Target, a KANL3/Tex30 alpha/beta hydrolase-like domain-containing protein from Rhizobium: MLDRFLLQGPQDARFTILLAHGAGAPMDSASMTAAAEALAGSGFRVARFEFAYMAARRSGDRKPPPRAETLNPEYEAAIAELGVDGPLIIGGKSMGGRVASMIADDLHGRGKIAGLLCLGYPFHPPGQPTKLRTAHLKGLVTPALICQGTRDEFGTREEVPGYDLSDRIEILWLEDGDHDLKPRKKISGFSAADHLATMAKTAKAWAERLVL

Starting design, a 76-residue minibinder: DAEEELDRLIERFRRLVMEYFWFNMEEDESNPAEYQEFRRRILALYQEIERHARKYGLTSDPLEDARDMVRDYLGL

Computed backbone of the complex, before any changes:
Amino acid sequence: MLDRFLLQGPQDARFTILLAHGAGAPMDSASMTAAAEALAGSGFRVARFEFAYMAARRSGDRKPPPRAETLNPEYEAAIAELGVDGPLIIGGKSMGGRVASMIADDLHGRGKIAGLLCLGYPFHPPGQPTKLRTAHLKGLVTPALICQGTRDEFGTREEVPGYDLSDRIEILWLEDGDHDLKPRKKISGFSAADHLATMAKTAKAWAERLVL
Amino acid sequence: DAEEELDRLIERFRRLVMEYFWFNMEEDESNPAEYQEFRRRILALYQEIERHARKYGLTSDPLEDARDMVRDYLGL
Repeated sequence: MLDRFLLQGPQDARFTILLAHGAGAPMDSASMTAAAEALAGSGFRVARFEFAYMAARRSGDRKPPPRAETLNPEYEAAIAELGVDGPLIIGGKSMGGRVASMIADDLHGRGKIAGLLCLGYPFHPPGQPTKLRTAHLKGLVTPALICQGTRDEFGTREEVPGYDLSDRIEILWLEDGDHDLKPRKKISGFSAADHLATMAKTAKAWAERLVL
Repeated sequence: DAEEELDRLIERFRRLVMEYFWFNMEEDESNPAEYQEFRRRILALYQEIERHARKYGLTSDPLEDARDMVRDYLGL
């Protein structure tokens, strides 16, 4: 329908998920595509879009990513342009999830979204665990699911339980997963596909519990 | 061992890419000189990864992931 979106999954799905990409990879990267396919396979309608700085790469303009908070109006514009009539979950991978999390409560309070889905949330820079970017998550009222690898350098299984986070945030831990939710198969026995299937199944069950 | 060295190189590469993107997202507005320096460092390390993998005939899922990242991030 809309040229800027990649759309997949059942058109009559109860829930639509709008996903933003991470800072360094486009909406059609292998990682984004695999996540979207897993969610669509669980019965979500999945829409992906690109922020302008990323879309510009397709015409050869390779700008660095801007500060994440400057992307909030673009995410809001994508929501309006997509024009979902039913329950909408917003979110994304890494930076994309962080942008969604910063706009979520305003949208939720206006009845525009039902929930927030983050795939690999970037709580702090690698190697600098005290530089937290979690202040807005403390009071979050939007129901949220964060799918996080246990070895994610942006926020590990050992670190995150100590954070002051809203009780509206549920965390799915993916064993041995990194920032892309990918495990080391030789060590963990899991493949990346295993974790994506678990993520999608959990997201579906979580979405079914949302109060609309 | 050659496989372990490849894994270490790939881990350094992933760390550098993530530091670059965090730097641009959270610190100050982008600085063109710093952006180009990050690109040079990332590309140099990737070239070392490919030389090492070729020298020892190594393949792996992490190596293919690194190739995807270079294509996506650096446009190669």

The site consists mostly of target loops, including Gly22 to Pro26, Arg62 to Arg67, Pro122 to Pro126, Glu153 to Phe154 and Asp178 to Lys182. Binder helix 1 supplies most of the contacts, with support from helices 2 and 3. All structures here are modelled, and every effect on binding comes from a calculation rather than an experiment. Each step makes one binder mutation in the reference, the best design so far, which is replaced only when a variant ranks higher.

## Step 1: Glu11Trp

Glu11, on binder helix 1, lies near the like charge of target Glu153. With tryptophan in its place, predicted affinity is about the same. The ring only grazes Glu153, and binder Ser30 loses contact with target Pro64. Any repulsion relieved is probably minor, and Glu11 stays.

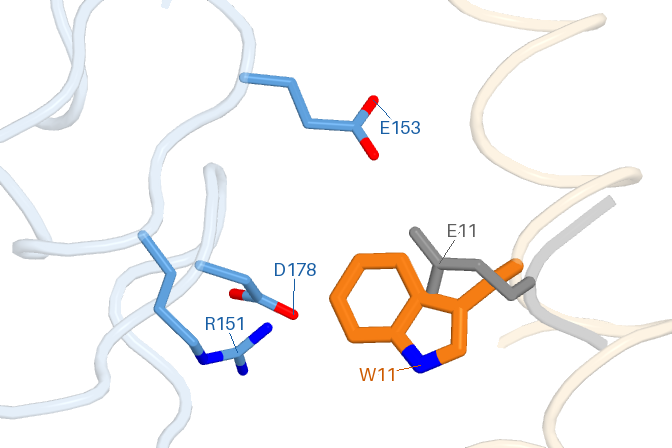
Glu11Trp, with the old side chain in gray, the new one in orange, and target Arg151, Glu153 and Asp178 in blue. Dashes in these pictures mark polar contacts in a single prediction; the discussion ignores those that don't recur across predictions.

## Step 2: Asp72Met

On helix 3, binder Asp72 rests against target Pro26. Methionine here is predicted to be harmful and is not adopted. The variant cannot be placed reliably on the target, so its contacts offer no explanation.

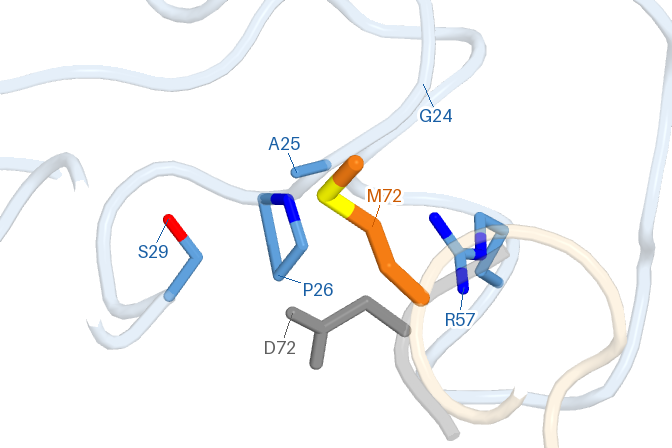
Asp72Met overlaid on the reference pose, near target Pro26, Ser29 and Arg57.

## Step 3: Asp72Val

The same aspartate beside target Pro26 now becomes valine. This variant comes out behind in the prediction, again with an uncertain binding mode. Since both a long and a short nonpolar residue fall short, the position may need a polar group. Asp72 is retained.

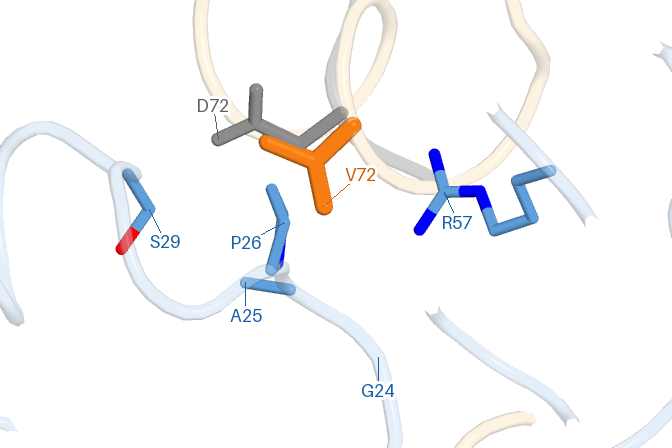
Asp72Val overlaid on the reference pose, near target Ala25, Pro26 and Ser29.

## Step 4: Arg15Met

Binder Arg15, on helix 1, leans on target Pro126. Methionine is predicted to be tolerated, without gain. It brushes target Pro126 and Glu153 while several contacts elsewhere shift, suggesting that the arginine contributes little. The reference stands.

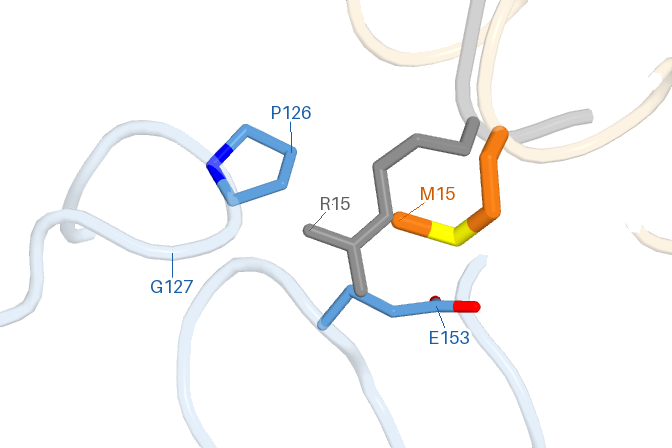
Arg15Met beside target Pro126, Gly127 and Glu153.

## Step 5: Tyr73Ile

Tyr73, on binder helix 3, covers target Gly24 and Ala25 and forms a backbone hydrogen bond with target Arg62. Isoleucine is expected to hurt binding. No dependable arrangement of the complex emerges, so the need for tyrosine's reach or flat ring is only a conjecture. Tyr73 remains.

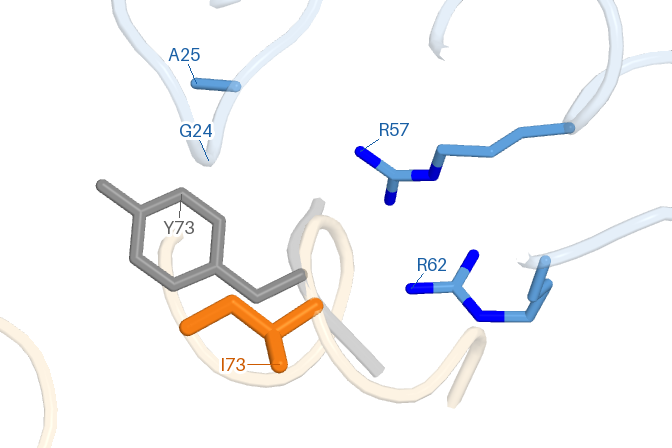
Tyr73Ile overlaid on the reference pose, with target Gly24, Ala25, Arg57 and Arg62.

## Step 6: Asn24Leu

Binder Asn24, on helix 1, touches target Pro65. Predicted affinity is higher with leucine, which spans target Ala23, Pro64 and Pro65. These nonpolar residues probably suit a hydrocarbon better than an amide that must shed water. Nearby, binder Met25 gains contacts with target Pro122 and Arg133, while binder Phe21 loosens from Ala23 and Pro65. This variant becomes the reference.

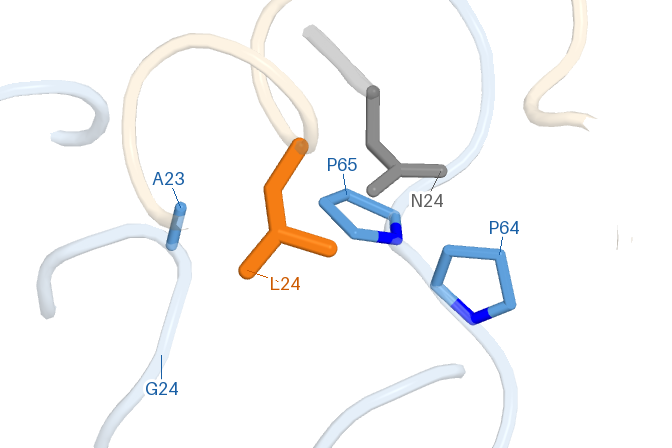
Asn24Leu among target Ala23, Gly24, Pro64 and Pro65.

## Step 7: Arg39Gln

On helix 2, binder Arg39 lies against target Arg62, bringing like charges together. Glutamine is predicted to be harmless but no better, and is not kept. It scarcely reaches Arg62, so the lost contact may offset the relief from repulsion.

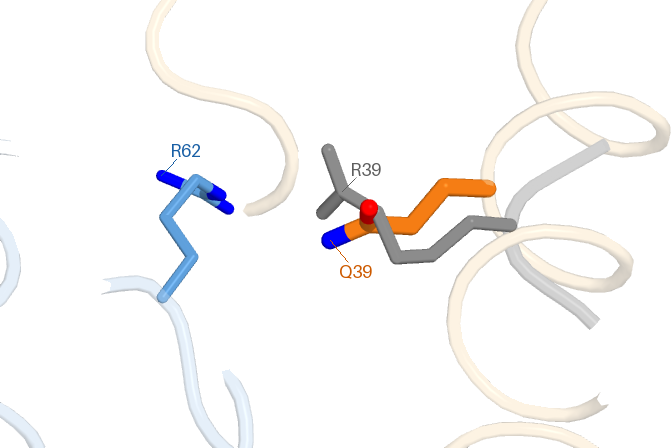
Arg39Gln opposite target Arg62.

## Step 8: Met25Trp

Met25, on binder helix 1, sits among target Met95, Pro122 and Phe154, with a backbone hydrogen bond to target Arg133. Tryptophan is predicted to be severely damaging. The binder's placement becomes uncertain, but a plausible reading is that the rigid double ring cannot fit where a slender, flexible chain does. Met25 stays.

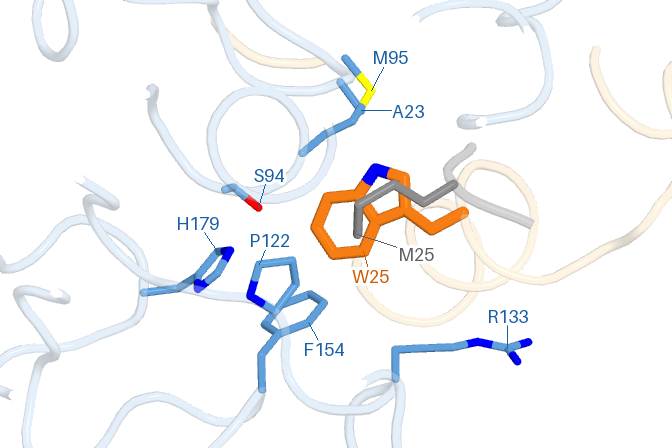
Met25Trp with target Met95, Pro122, Arg133 and Phe154.

## Step 9: Phe21Glu

In the reference, Phe21 on binder helix 1 only skims target Ala23, Gly24 and Phe154. With glutamate, predicted affinity is much higher. Glu21 hydrogen-bonds to the backbone of Ala23 and Gly24 and fits against Ala23 and Phe154. The loop's backbone NH groups likely offer a carboxylate partners that a phenyl ring cannot use as well. Binder Asp65 and Asp68 also gain contact with target Lys182 and Ala30, respectively. The mutation is carried forward.

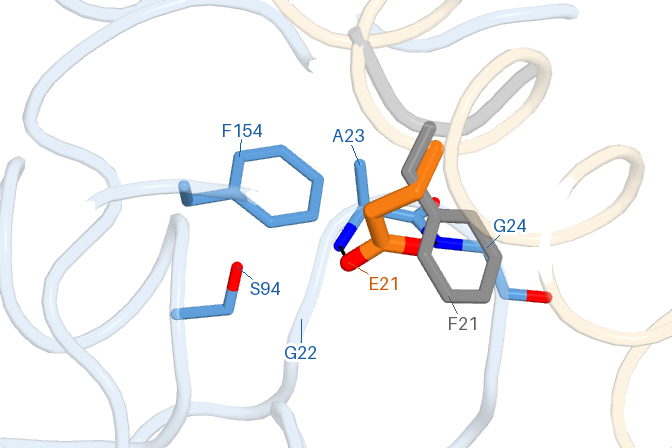
Phe21Glu beside target Gly22, Ala23, Gly24, Ser94 and Phe154.

## Step 10: Met18Trp

Binder Met18, on helix 1, contacts target Phe154 and His179. The tryptophan variant comes out level in the prediction. It keeps both partners and adds target Asp180, but binder Trp22 and Met25 lose target Pro126 and Phe154, respectively. These changes may cancel, and Met18 is retained.

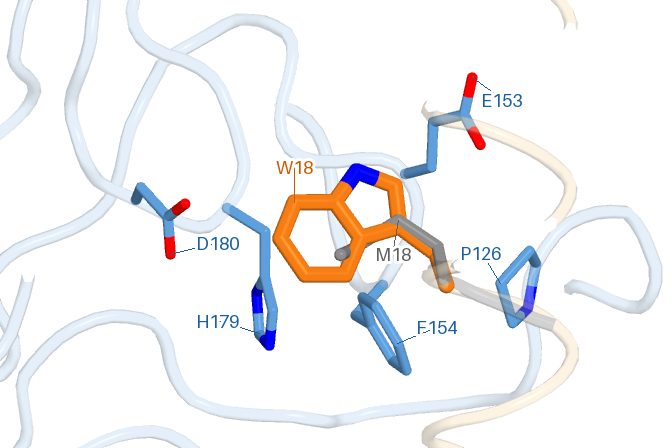
Met18Trp near target Phe154, His179 and Asp180.

## Step 11: Leu24Ile

Binder Leu24, which bridges target Ala23, Pro64 and Pro65, is exchanged for its isomer. Predicted affinity is lower. Isoleucine reaches only Ala23 and Pro65, and binder Met25 loses target Phe154. Nonpolar character alone seems insufficient, perhaps because branching next to the backbone suits this helix and surface less well. Leu24 remains.

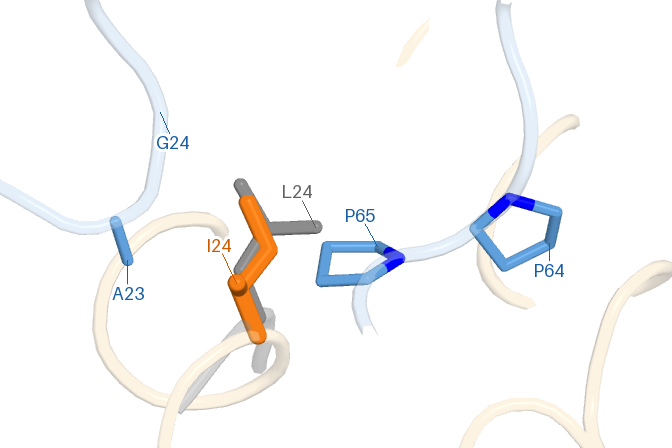
Leu24Ile among target Ala23, Gly24, Pro64 and Pro65.

## Step 12: Glu29Asp

Glu29, late in binder helix 1, makes glancing contact with target Pro64. Shortening it to aspartate is expected neither to help nor to hurt. The charge and the light contact both persist, which probably explains the indifference. The reference is unchanged.

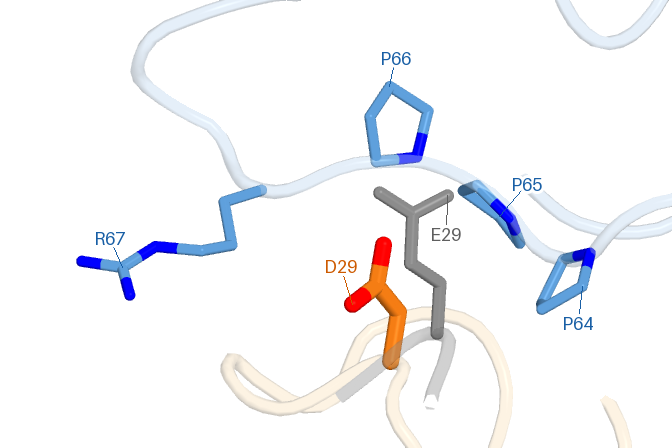
Glu29Asp alongside target Pro64 to Arg67.

## Step 13: Glu26Lys

Binder Glu26, on helix 1, forms a salt bridge with target Arg133. Reversing its charge with lysine is predicted to be tolerated. The bridge disappears, leaving only marginal contact, so it may be worth little, as is common for ion pairs exposed to water. Glu26 stays.

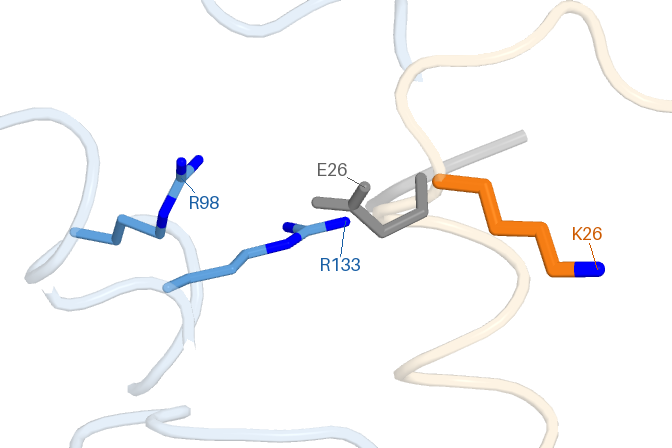
Glu26Lys near target Arg98 and Arg133.

## Step 14: Tyr35Asp

Tyr35, on binder helix 2, rests against target Pro64. Aspartate leaves predicted affinity essentially unchanged. It has no persistent partner, and binder Leu24 also loses Pro64, while binder Asp28 meets target Arg67. Contact with Pro64 may be dispensable, or the new pairing may compensate. Tyr35 is kept.

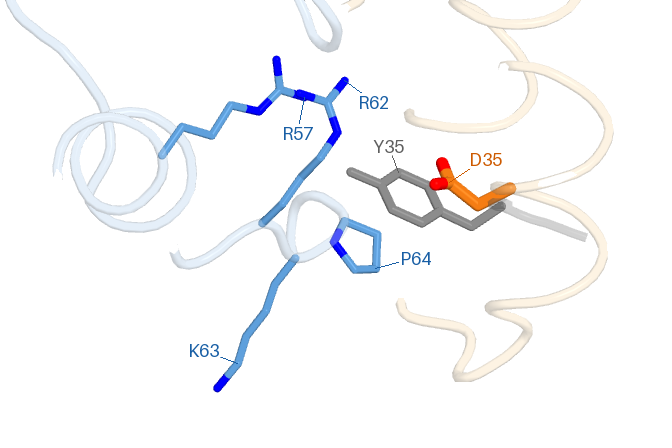
Tyr35Asp with target Arg57, Arg62, Lys63 and Pro64.

## Step 15: Asp28Ala

Asp28, on binder helix 1, has no lasting target contact in the reference. Alanine comes out ahead in the prediction. It settles against target Pro65, binder Glu29 reaches target Pro66, and the backbones of binder Met25 and target Ala68 form a hydrogen bond, although binder Leu24 and Met25 lose target Pro64 and Phe154, respectively. A small, helix-favoring residue probably lets this turn approach the prolines more closely. Ala28 joins the reference.

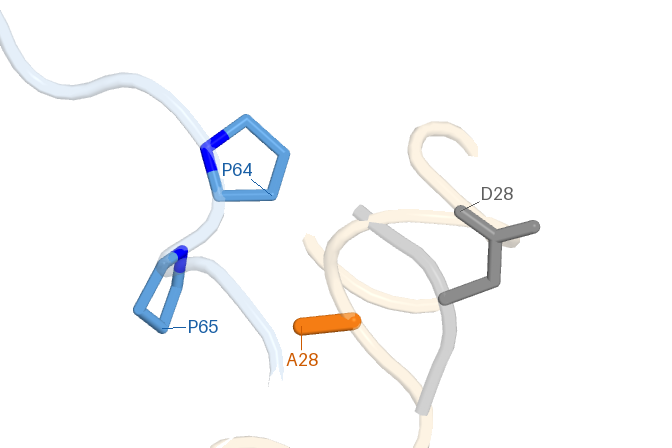
Asp28Ala near target Pro64 and Pro65, with the previous binder overlaid on the new pose.

## Step 16: Arg14Lys

Binder Arg14, on helix 1, forms salt bridges with target Asp178 and Asp180. Lysine is predicted to be harmless, with no advantage. It keeps only the bridge to Asp178, suggesting that a positive charge there is enough. Arg14 remains.

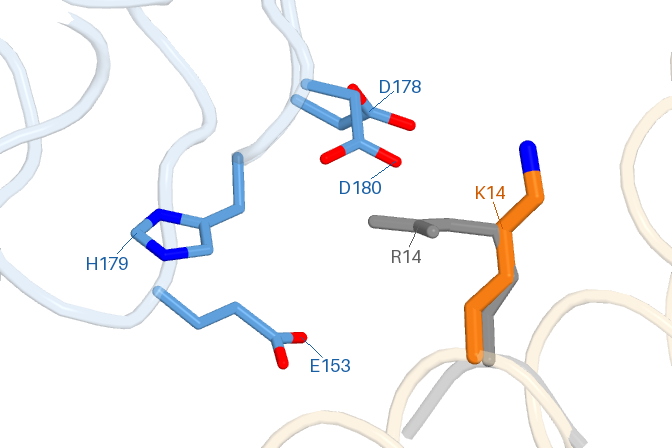
Arg14Lys facing target Glu153, Asp178, His179 and Asp180.

## Step 17: Met25Glu

Binder Met25 now touches target Met95 and Pro122, and its backbone bonds to that of target Ala68. Glutamate ranks about even in the prediction. It preserves the backbone bond and the Met95 contact, loses Pro122, and forms salt bridges with target Arg98 and Arg133. These may just repay the cost of burying a charge. Elsewhere, binder Tyr35 bonds to the backbone of target Arg62, while binder Glu26 nears the like charge of target Glu69. The mutation is not adopted.

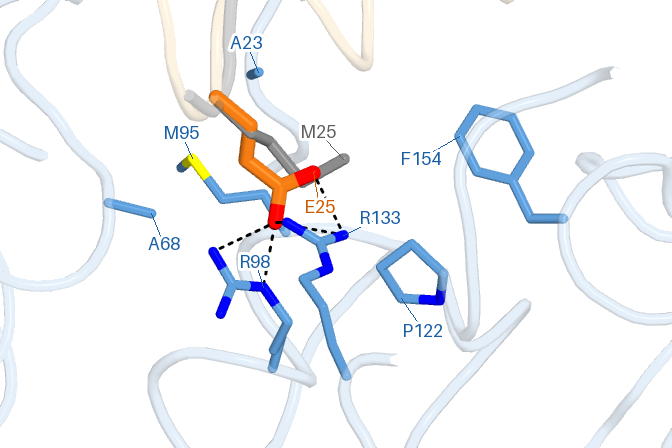
Met25Glu among target Ala68, Met95, Arg98, Pro122 and Arg133.

## Final design

The best design combines Phe21Glu, Asn24Leu and Asp28Ala. Its predicted affinity is much higher than that of the starting design, and its interface is modelled with confidence.

Final sequence: DAEEELDRLIERFRRLVMEYEWFLMEEAESNPAEYQEFRRRILALYQEIERHARKYGLTSDPLEDARDMVRDYLGL

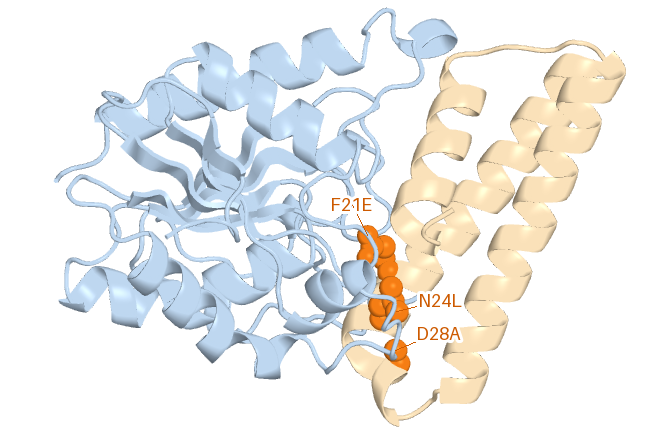
The final complex, with the target in pale blue, the binder in pale orange, and side chains that differ from the start as orange spheres.

## What the target favors

The predictions favor a helix that presents glutamate at binder position 21 to the backbone of target Ala23 and Gly24, leucine at 24 to target Ala23 and Pro65, and alanine at 28 to that same proline. Position 25 suits a slender side chain, either methionine or glutamate, beside target Met95. On helix 3, they favor keeping Asp72, which in the final model bonds to the backbone of target Ala30, and Tyr73 over target Gly24 and Ala25.

Binder Trp22 lies against target Pro122, His124, Pro125, Arg133 and Phe154, and binder Asp65 pairs with target Lys182, but neither is tested by mutation. Position 14 accepts arginine or lysine and position 18 methionine or tryptophan, while the mutations tried at 11, 15, 26, 29, 35 and 39 make little predicted difference. The predictions argue against tryptophan at 25 and phenylalanine at 21 most strongly, and also against asparagine or isoleucine at 24, aspartate at 28, methionine or valine at 72, and isoleucine at 73.